Scientist: The target is a transcriptional regulator, possibly a single domain of it: MVGYAGTKETVLARLRRIEGQVRGLHRMVEQDTYCIDVLTQISAATRALEAVALNLLEEHLRHCVHDAITAGGPEAEEKITEAADAIRRLVRS

The starting minibinder is: PEDENETEEEREARRRRERKERRKRKYREFGKRTARNLREAVRERRGGEDEEDDEEVEAPLRAMAEGDLEEIIAGLRELGRLVAQ

Here is the predicted structure of the unmutated complex.
């Protein structure tokens, strides 16, 4: 069992929950649910996806930095910078 | 708009503000956890040396733990530069 396997299962469980949220959104629109209630649920799903993205980034940084600090050099800087750019992109969305 | 209680526009503005604050809090917690993990990694690279680390390393870690989003990003970039040396 590698360390990321447990993190993978947690992420998959969160994504499955979000799948249910999206299926619920589909039903709400089919049933002509009040627009504001639909928007509220969209916001909830968006926040849930953001949390997953942050979890993935945190795990990536943990692995990337550990390997990079052990090895040192410009690859570590490159991967950390890549992660910083990903965070900026996520916040802008 | 009415003055006695929240108008619909005031209520929507409050909700928008609350969403922004919740998002900021989420990123702040992310920054704190990331700084903690990276501090441990830097300590491991230095062979377990304690908190006598120089300010050069602590400043970006502190920015990540205490700063807003831009400070988190800047701290990550600075730490990346430092570990490349």
């Amino acid at each position: 069992m590698v360390g990321y396997a447990g993190t993978k299962e947690t992420v998959l469980a969160r994504l499955r929950r979000i799948e249910g949220q999206v299926r619920g959104l589909h039903r709400m629109v089919e049933q002509d649910t009040y627009c504001i209630d639909v928007l509220t649920q969209i916001s909830a799903a968006t926040r849930a996806l953001e949390a997953v993205a942050l979890n993935l980034l945190e795990e990536h940084l943990r692995h990337c930095v550990h390997d990079a600090i052990t090895a040192g050099g410009p690859e570590a800087e490159e991967k950390i910078t890549e992660a910083a750019d990903a965070i900026r992109r996520l916040v802008r969305s | 708009p009415e003055d006695e209680n929240e108008t619909e526009e005031e209520r929507e503005a409050r909700r928008r503000r609350e969403r922004k604050e919740r998002r900021k809090r989420k990123y702040r917690e992310f920054g704190k956890r990331t700084a903690r993990n990276l501090r441990e990694a830097v300590r491991e690279r230095r062979g377990g040396e304690d908190e006598e680390d120089d300010e050069e390393v602590e400043a970006p870690l502190r920015a990540m733990a205490e700063g807003d989003l831009e400070e988190i990003i800047a701290g990550l970039r600075e730490l990346g530069r430092l570990v490349a040396q």

All structures and effects here are computational predictions, judged at the interface, rather than measurements.

For the first trial, tell me what F30->L/I73->T/R81->L does to affinity for the target.

Colleague: It sharply lowers predicted affinity, leaving no reliable binding mode. The binder's F30, on helix 1, lies against target L54, L57, E58 and I87. On helix 3, I73 meets target I87 and R88, while R81 grazes target E77. Lost hydrophobic packing may matter, but no mutation is isolated.

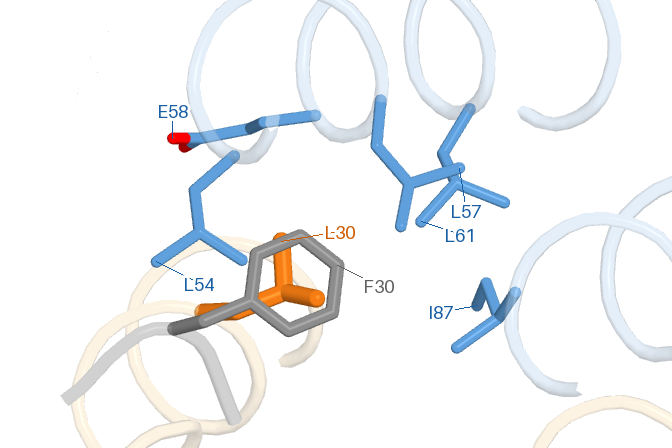
F30->L near target L54, L57 and I87, with the old side chain gray, the new orange and target residues blue. Throughout, dashed lines are the polar contacts of just the one model drawn; the text goes by what most predictions agree on, which may be fewer bonds.

Scientist: Classify the effect of F30->Y alone on binding.

Colleague: Decreased, in the prediction, with no dependable placement. Tyrosine adds only a hydroxyl, which probably suits the greasy patch around target L54, L57 and I87 poorly.

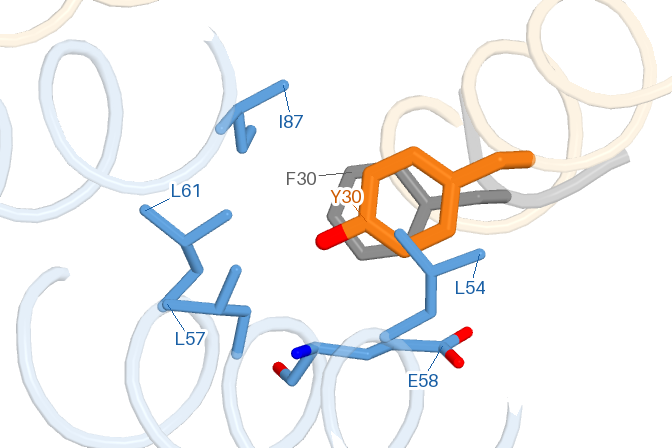
F30->Y beside target L54, L57, L61 and I87.

Scientist: Would L38->M/R77->K/R81->Y bind better or worse than the parent?

Colleague: Worse, as modelled, and the new contacts are uncertain. The parent's R77 rests on target A84 and forms a salt bridge with D85, while its L38 and R81 only brush the target. Shorter lysine might reach less well, but any of the three could be responsible.

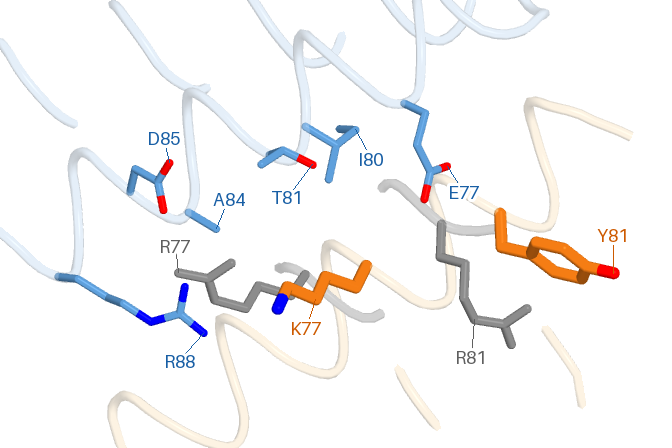
R77->K/R81->Y near target E77, A84, D85 and R88.

Scientist: What does R22->H/R23->W/G80->V do to affinity?

Colleague: It greatly lowers computed affinity, and no convincing complex forms. Binder R23 pairs with target E50 and hydrogen-bonds to the V91 backbone, and tryptophan cannot replace that charge. Valine may also crowd target E77 and I80. Binder R22 has no stable contact to lose.

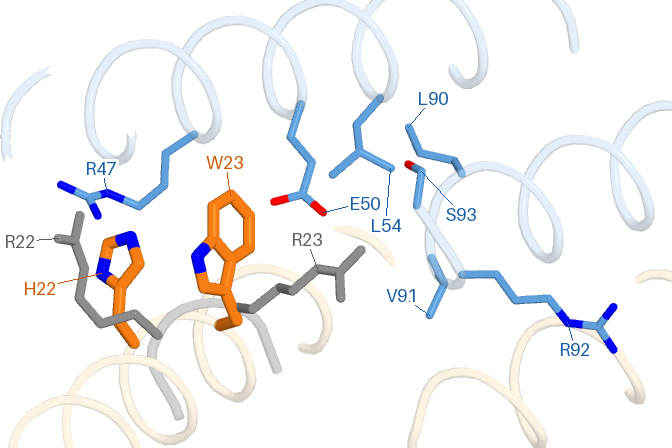
R22->H/R23->W overlaid on the parent's pose, near target E50 and V91.

Scientist: Is binding increased, decreased or unchanged by N37->D?

Colleague: Predicted binding is increased, so this becomes the parent. On helix 1, asparagine skims target E58 and R62, whereas aspartate skims R62 and H66. Attraction to the positive R62 is plausible, though such faint contacts settle little.

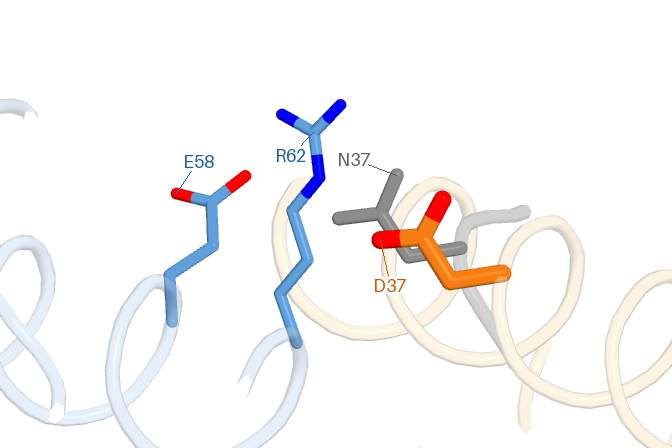
N37->D beside target E58 and R62.

Scientist: Would I72->M bind better or worse than this new parent?

Colleague: Worse, by prediction. The isoleucine on helix 3 has no lasting target contact, while methionine reaches target I87. Binder D37 also ends up near the like-charged target E58, but the contacts don't clearly explain the loss.

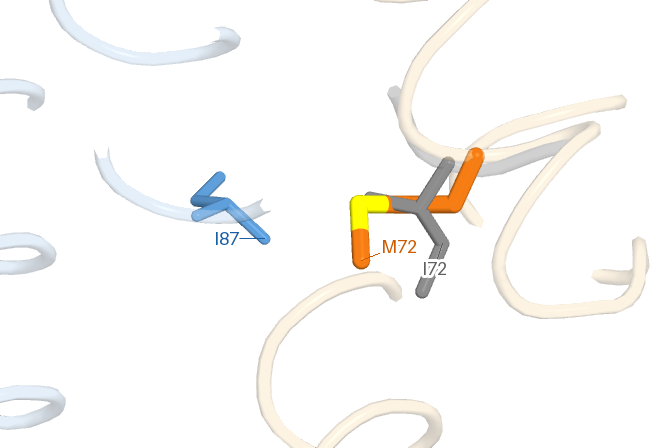
I72->M beside target I87.

Scientist: Tell me what R45->W/G80->D/R81->I does to affinity.

Colleague: It lowers expected affinity steeply, with no trustworthy pose. The parent's R45 leans on target I69, and its G80 and R81 lie near target E77. An aspartate there could repel E77, although its share cannot be separated.

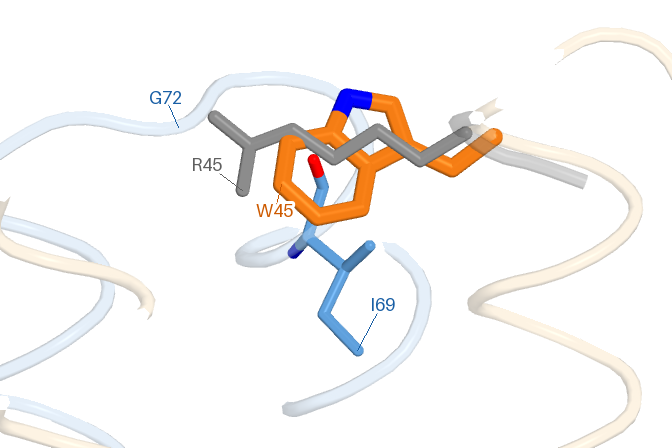
R45->W overlaid on the parent's pose, near target I69 and G72.

Scientist: How would you classify R23->I/R33->Q/A41->V?

Colleague: Modelled binding is greatly decreased, and the placement is unresolved. The two arginines form salt bridges with target E50 and E58, which neutral replacements cannot keep. Binder A41 sits against target H66 and I69, where valine may be too bulky.

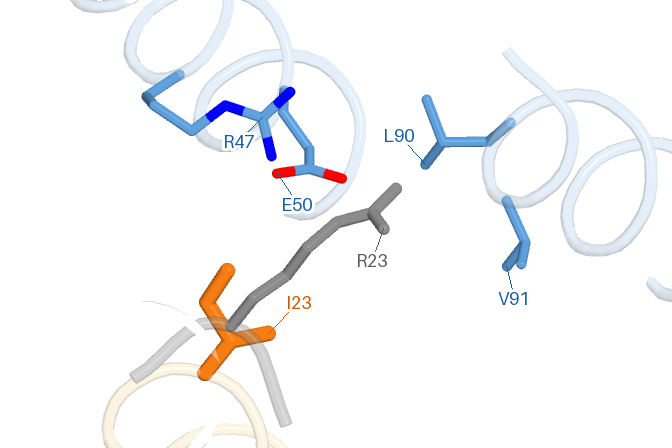
R23->I overlaid on the parent's pose, near target R47, E50 and V91.

Scientist: Would R45->S bind better or worse?

Colleague: About the same, as computed, so the parent stays. Serine still contacts target I69, which gains binder V42 as a partner and loses A41. The long, charged side chain appears dispensable.

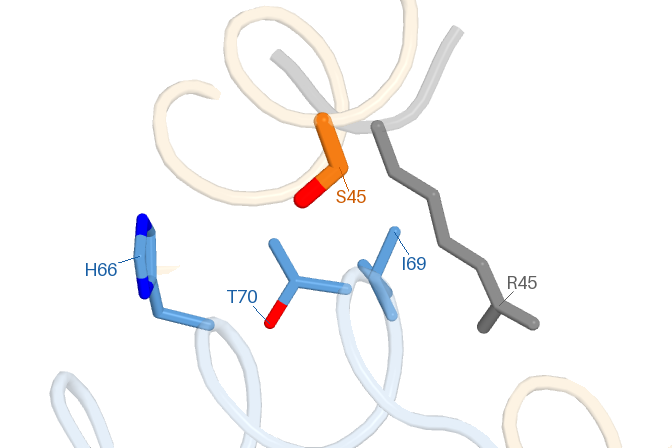
R45->S near target H66, I69 and T70, with the parent overlaid on the new pose.

Scientist: What happens to affinity with R81->A?

Colleague: Predicted affinity falls a long way, and the binder has no settled position. Its R81 only grazes target E77, so direct contacts don't account for so large a loss.

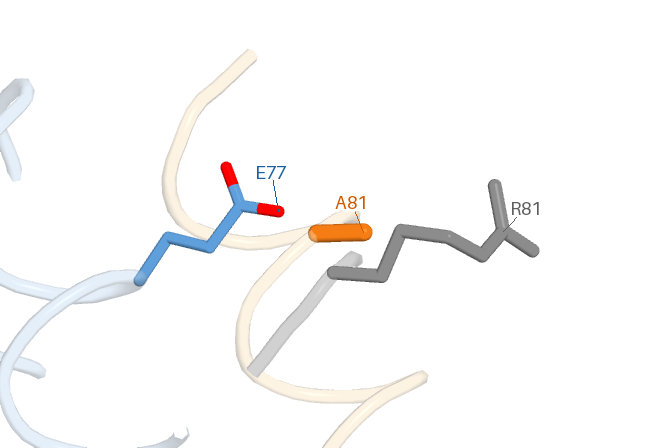
R81->A beside target E77.

Scientist: Classify the effect of K26->R/M64->I/I72->M.

Colleague: Binding is predicted to increase, and all three carry forward. On helix 1, K26 only brushes target A51 and L54, whereas arginine settles against both and adds a salt bridge to E50. Binder position 64, on helix 2, makes no consistent contact either way, and M72 skims target I87. Arginine seems the likeliest contributor, but it isn't tested alone.

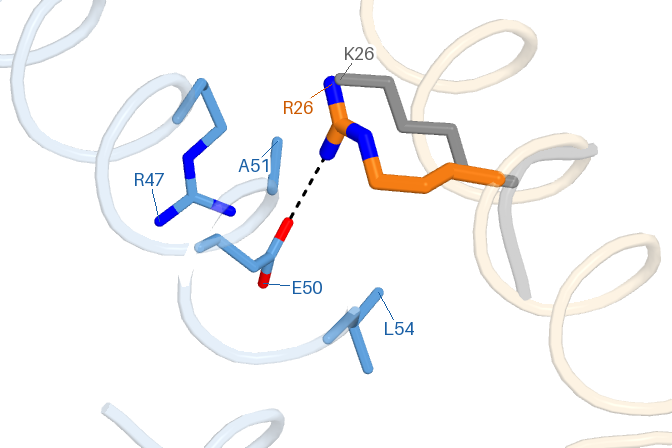
K26->R near target E50, A51 and L54.

Scientist: On this parent, would R81->A bind better or worse?

Colleague: Worse again in the prediction, though less severely. Alanine grazes target E77 just as arginine does, so the contacts still offer no explanation.

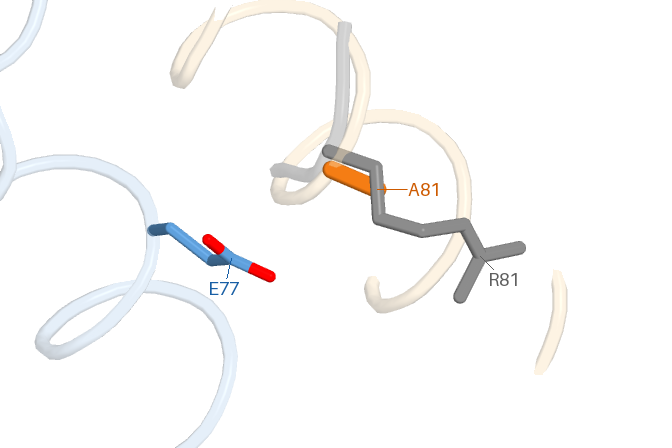
R81->A with target E77 alongside.

Scientist: Tell me what R33->H/L38->Y/G80->L does to affinity.

Colleague: It lowers modelled affinity drastically, leaving no credible complex. Histidine probably forfeits the salt bridge to target E58. The other two add bulk where the parent lightly touches target V65, I69, E77 and I80, and there may be little room.

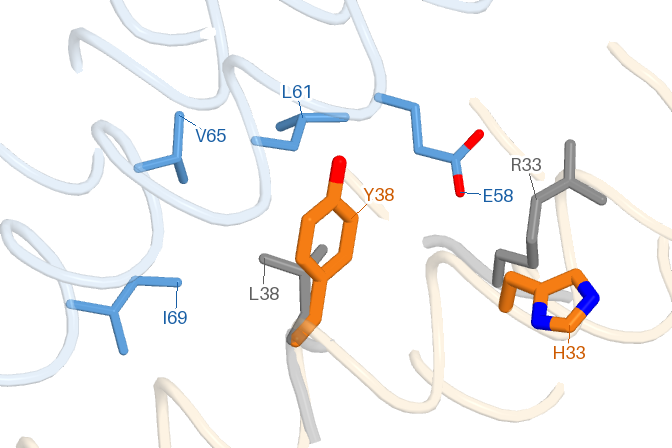
R33->H/L38->Y overlaid on the parent's pose, near target E58, V65 and I69.

Scientist: Does E70->D increase binding, decrease it or leave it unchanged?

Colleague: Computed binding is essentially unchanged, and the parent stays. Glutamate on helix 3 forms a salt bridge with target R88, which the shorter aspartate scarcely reaches. That bridge seems to contribute little.

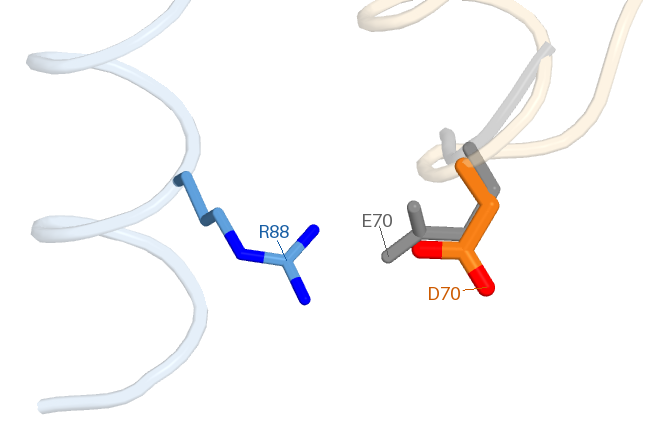
E70->D beside target R88.

Scientist: Would T34->S/D37->N/L69->A bind better or worse than the parent?

Colleague: Better, as predicted, making it the new parent. Binder D37 pairs with target R62 but sits near the negative E58. Asparagine keeps contact with R62, avoids that repulsion and hydrogen-bonds to the target's L61 backbone. Binder S34 touches L61 more lightly than threonine, and A69 retains the contact with target V91. Since aspartate wins at position 37 earlier, the preference may depend on its neighbours, or the other mutations may supply the gain.

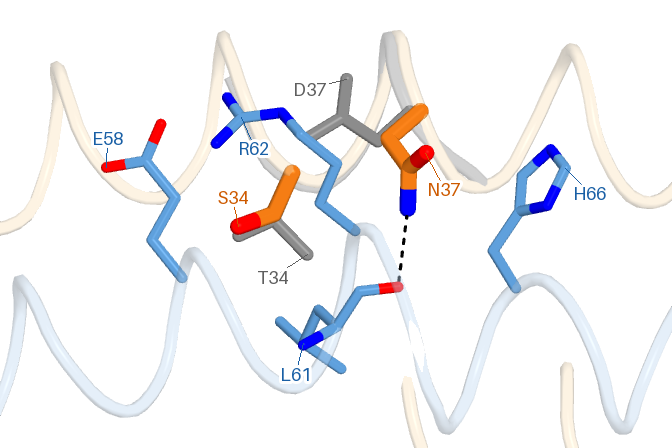
T34->S/D37->N near target E58, L61 and R62.

Scientist: What does M72->I do to affinity?

Colleague: It leaves expected affinity about level, so methionine stays. Contact with target I87 loosens, while binder R77 gains contact with target A84. Methionine is apparently not essential here.

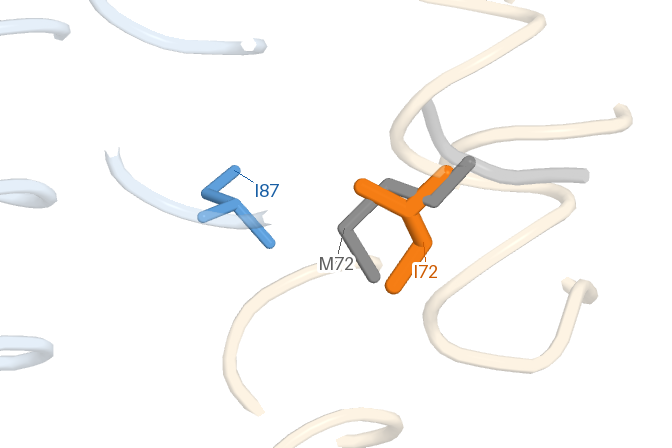
M72->I beside target I87.

Scientist: Classify the effect of R23->S/Y27->Q/L76->M.

Colleague: Predicted binding is strongly decreased. Serine loses arginine's salt bridge to target E50 and its hydrogen bonds to the L90 and V91 backbone. Glutamine loses tyrosine's hydrogen bond to E50 and most of its packing against target L54 and V91. Methionine keeps target I80 and A84 and adds A83 and I87, but the helix 1 losses probably dominate.

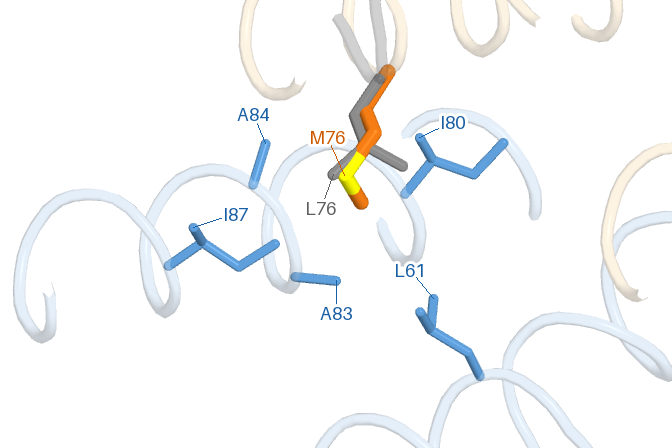
L76->M near target I80, A83, A84 and I87.

Scientist: Would R81->Y alone bind better or worse?

Colleague: Neither, as modelled, and it isn't kept. Tyrosine brushes target E77 as arginine does, and binder R45 gains contact with target G72. Given the alanine results, size may matter more than charge here.

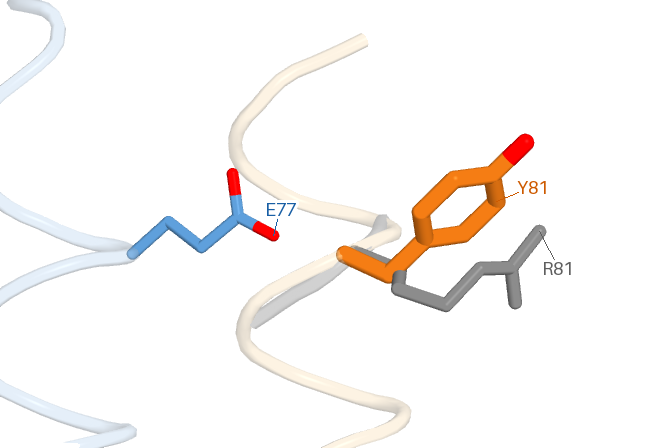
R81->Y beside target E77.

Scientist: Tell me what V42->M does to affinity.

Colleague: It leaves computed affinity much the same, so valine stays. Both only skim target I69. Binder R45 gains a hydrogen bond to that residue's backbone, and binder V83 meets target E77 and I80, without evident benefit.

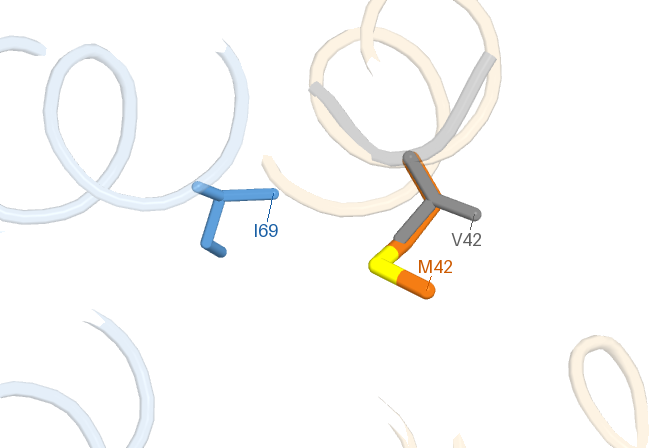
V42->M beside target I69.

Scientist: Which design is best overall?

Colleague: The one carrying K26->R/T34->S/M64->I/L69->A/I72->M, with position 37 back to asparagine. It is predicted to bind far better than the start, with a confidently modelled interface: PEDENETEEEREARRRRERKERRKRRYREFGKRSARNLREAVRERRGGEDEEDDEEVEAPLRAIAEGDAEEMIAGLRELGRLVAQ

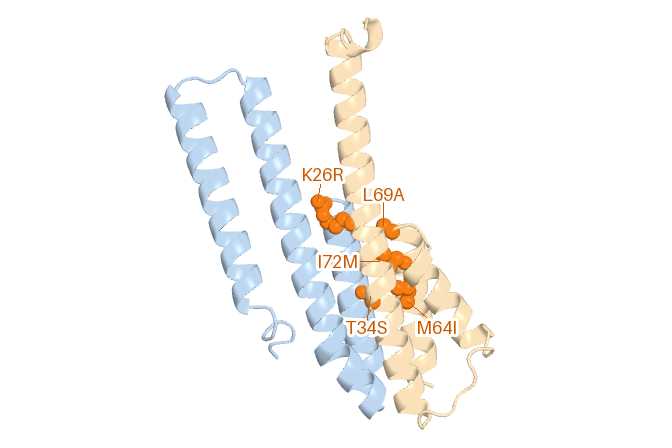
The final complex, with the target pale blue, the binder pale orange and side chains that differ from the start as orange spheres.

Scientist: What does this target want from a binder?

Colleague: The predictions favor a hydrophobic centre bordered by charge pairs. On helix 1, that means phenylalanine at 30 against target L54, L57, L61 and I87, with arginines at 23 and 26 and tyrosine at 27 converging on target E50. Binder R33 pairs with target E58, and N37 reaches the target's L61 backbone. On helix 3, nonpolar I73 and L76 cover target I80, A84 and I87, while R77 pairs with target D85. Most of these roles are inferred from contacts and combined mutations.

The predictions disfavor tyrosine at binder position 30 and alanine at 81. Every combination that replaces R23, R33 or G80 also fares far worse, though none isolates the cause. There is more freedom at binder positions 42, 45 and 70, where the single mutations tried leave predicted binding about the same.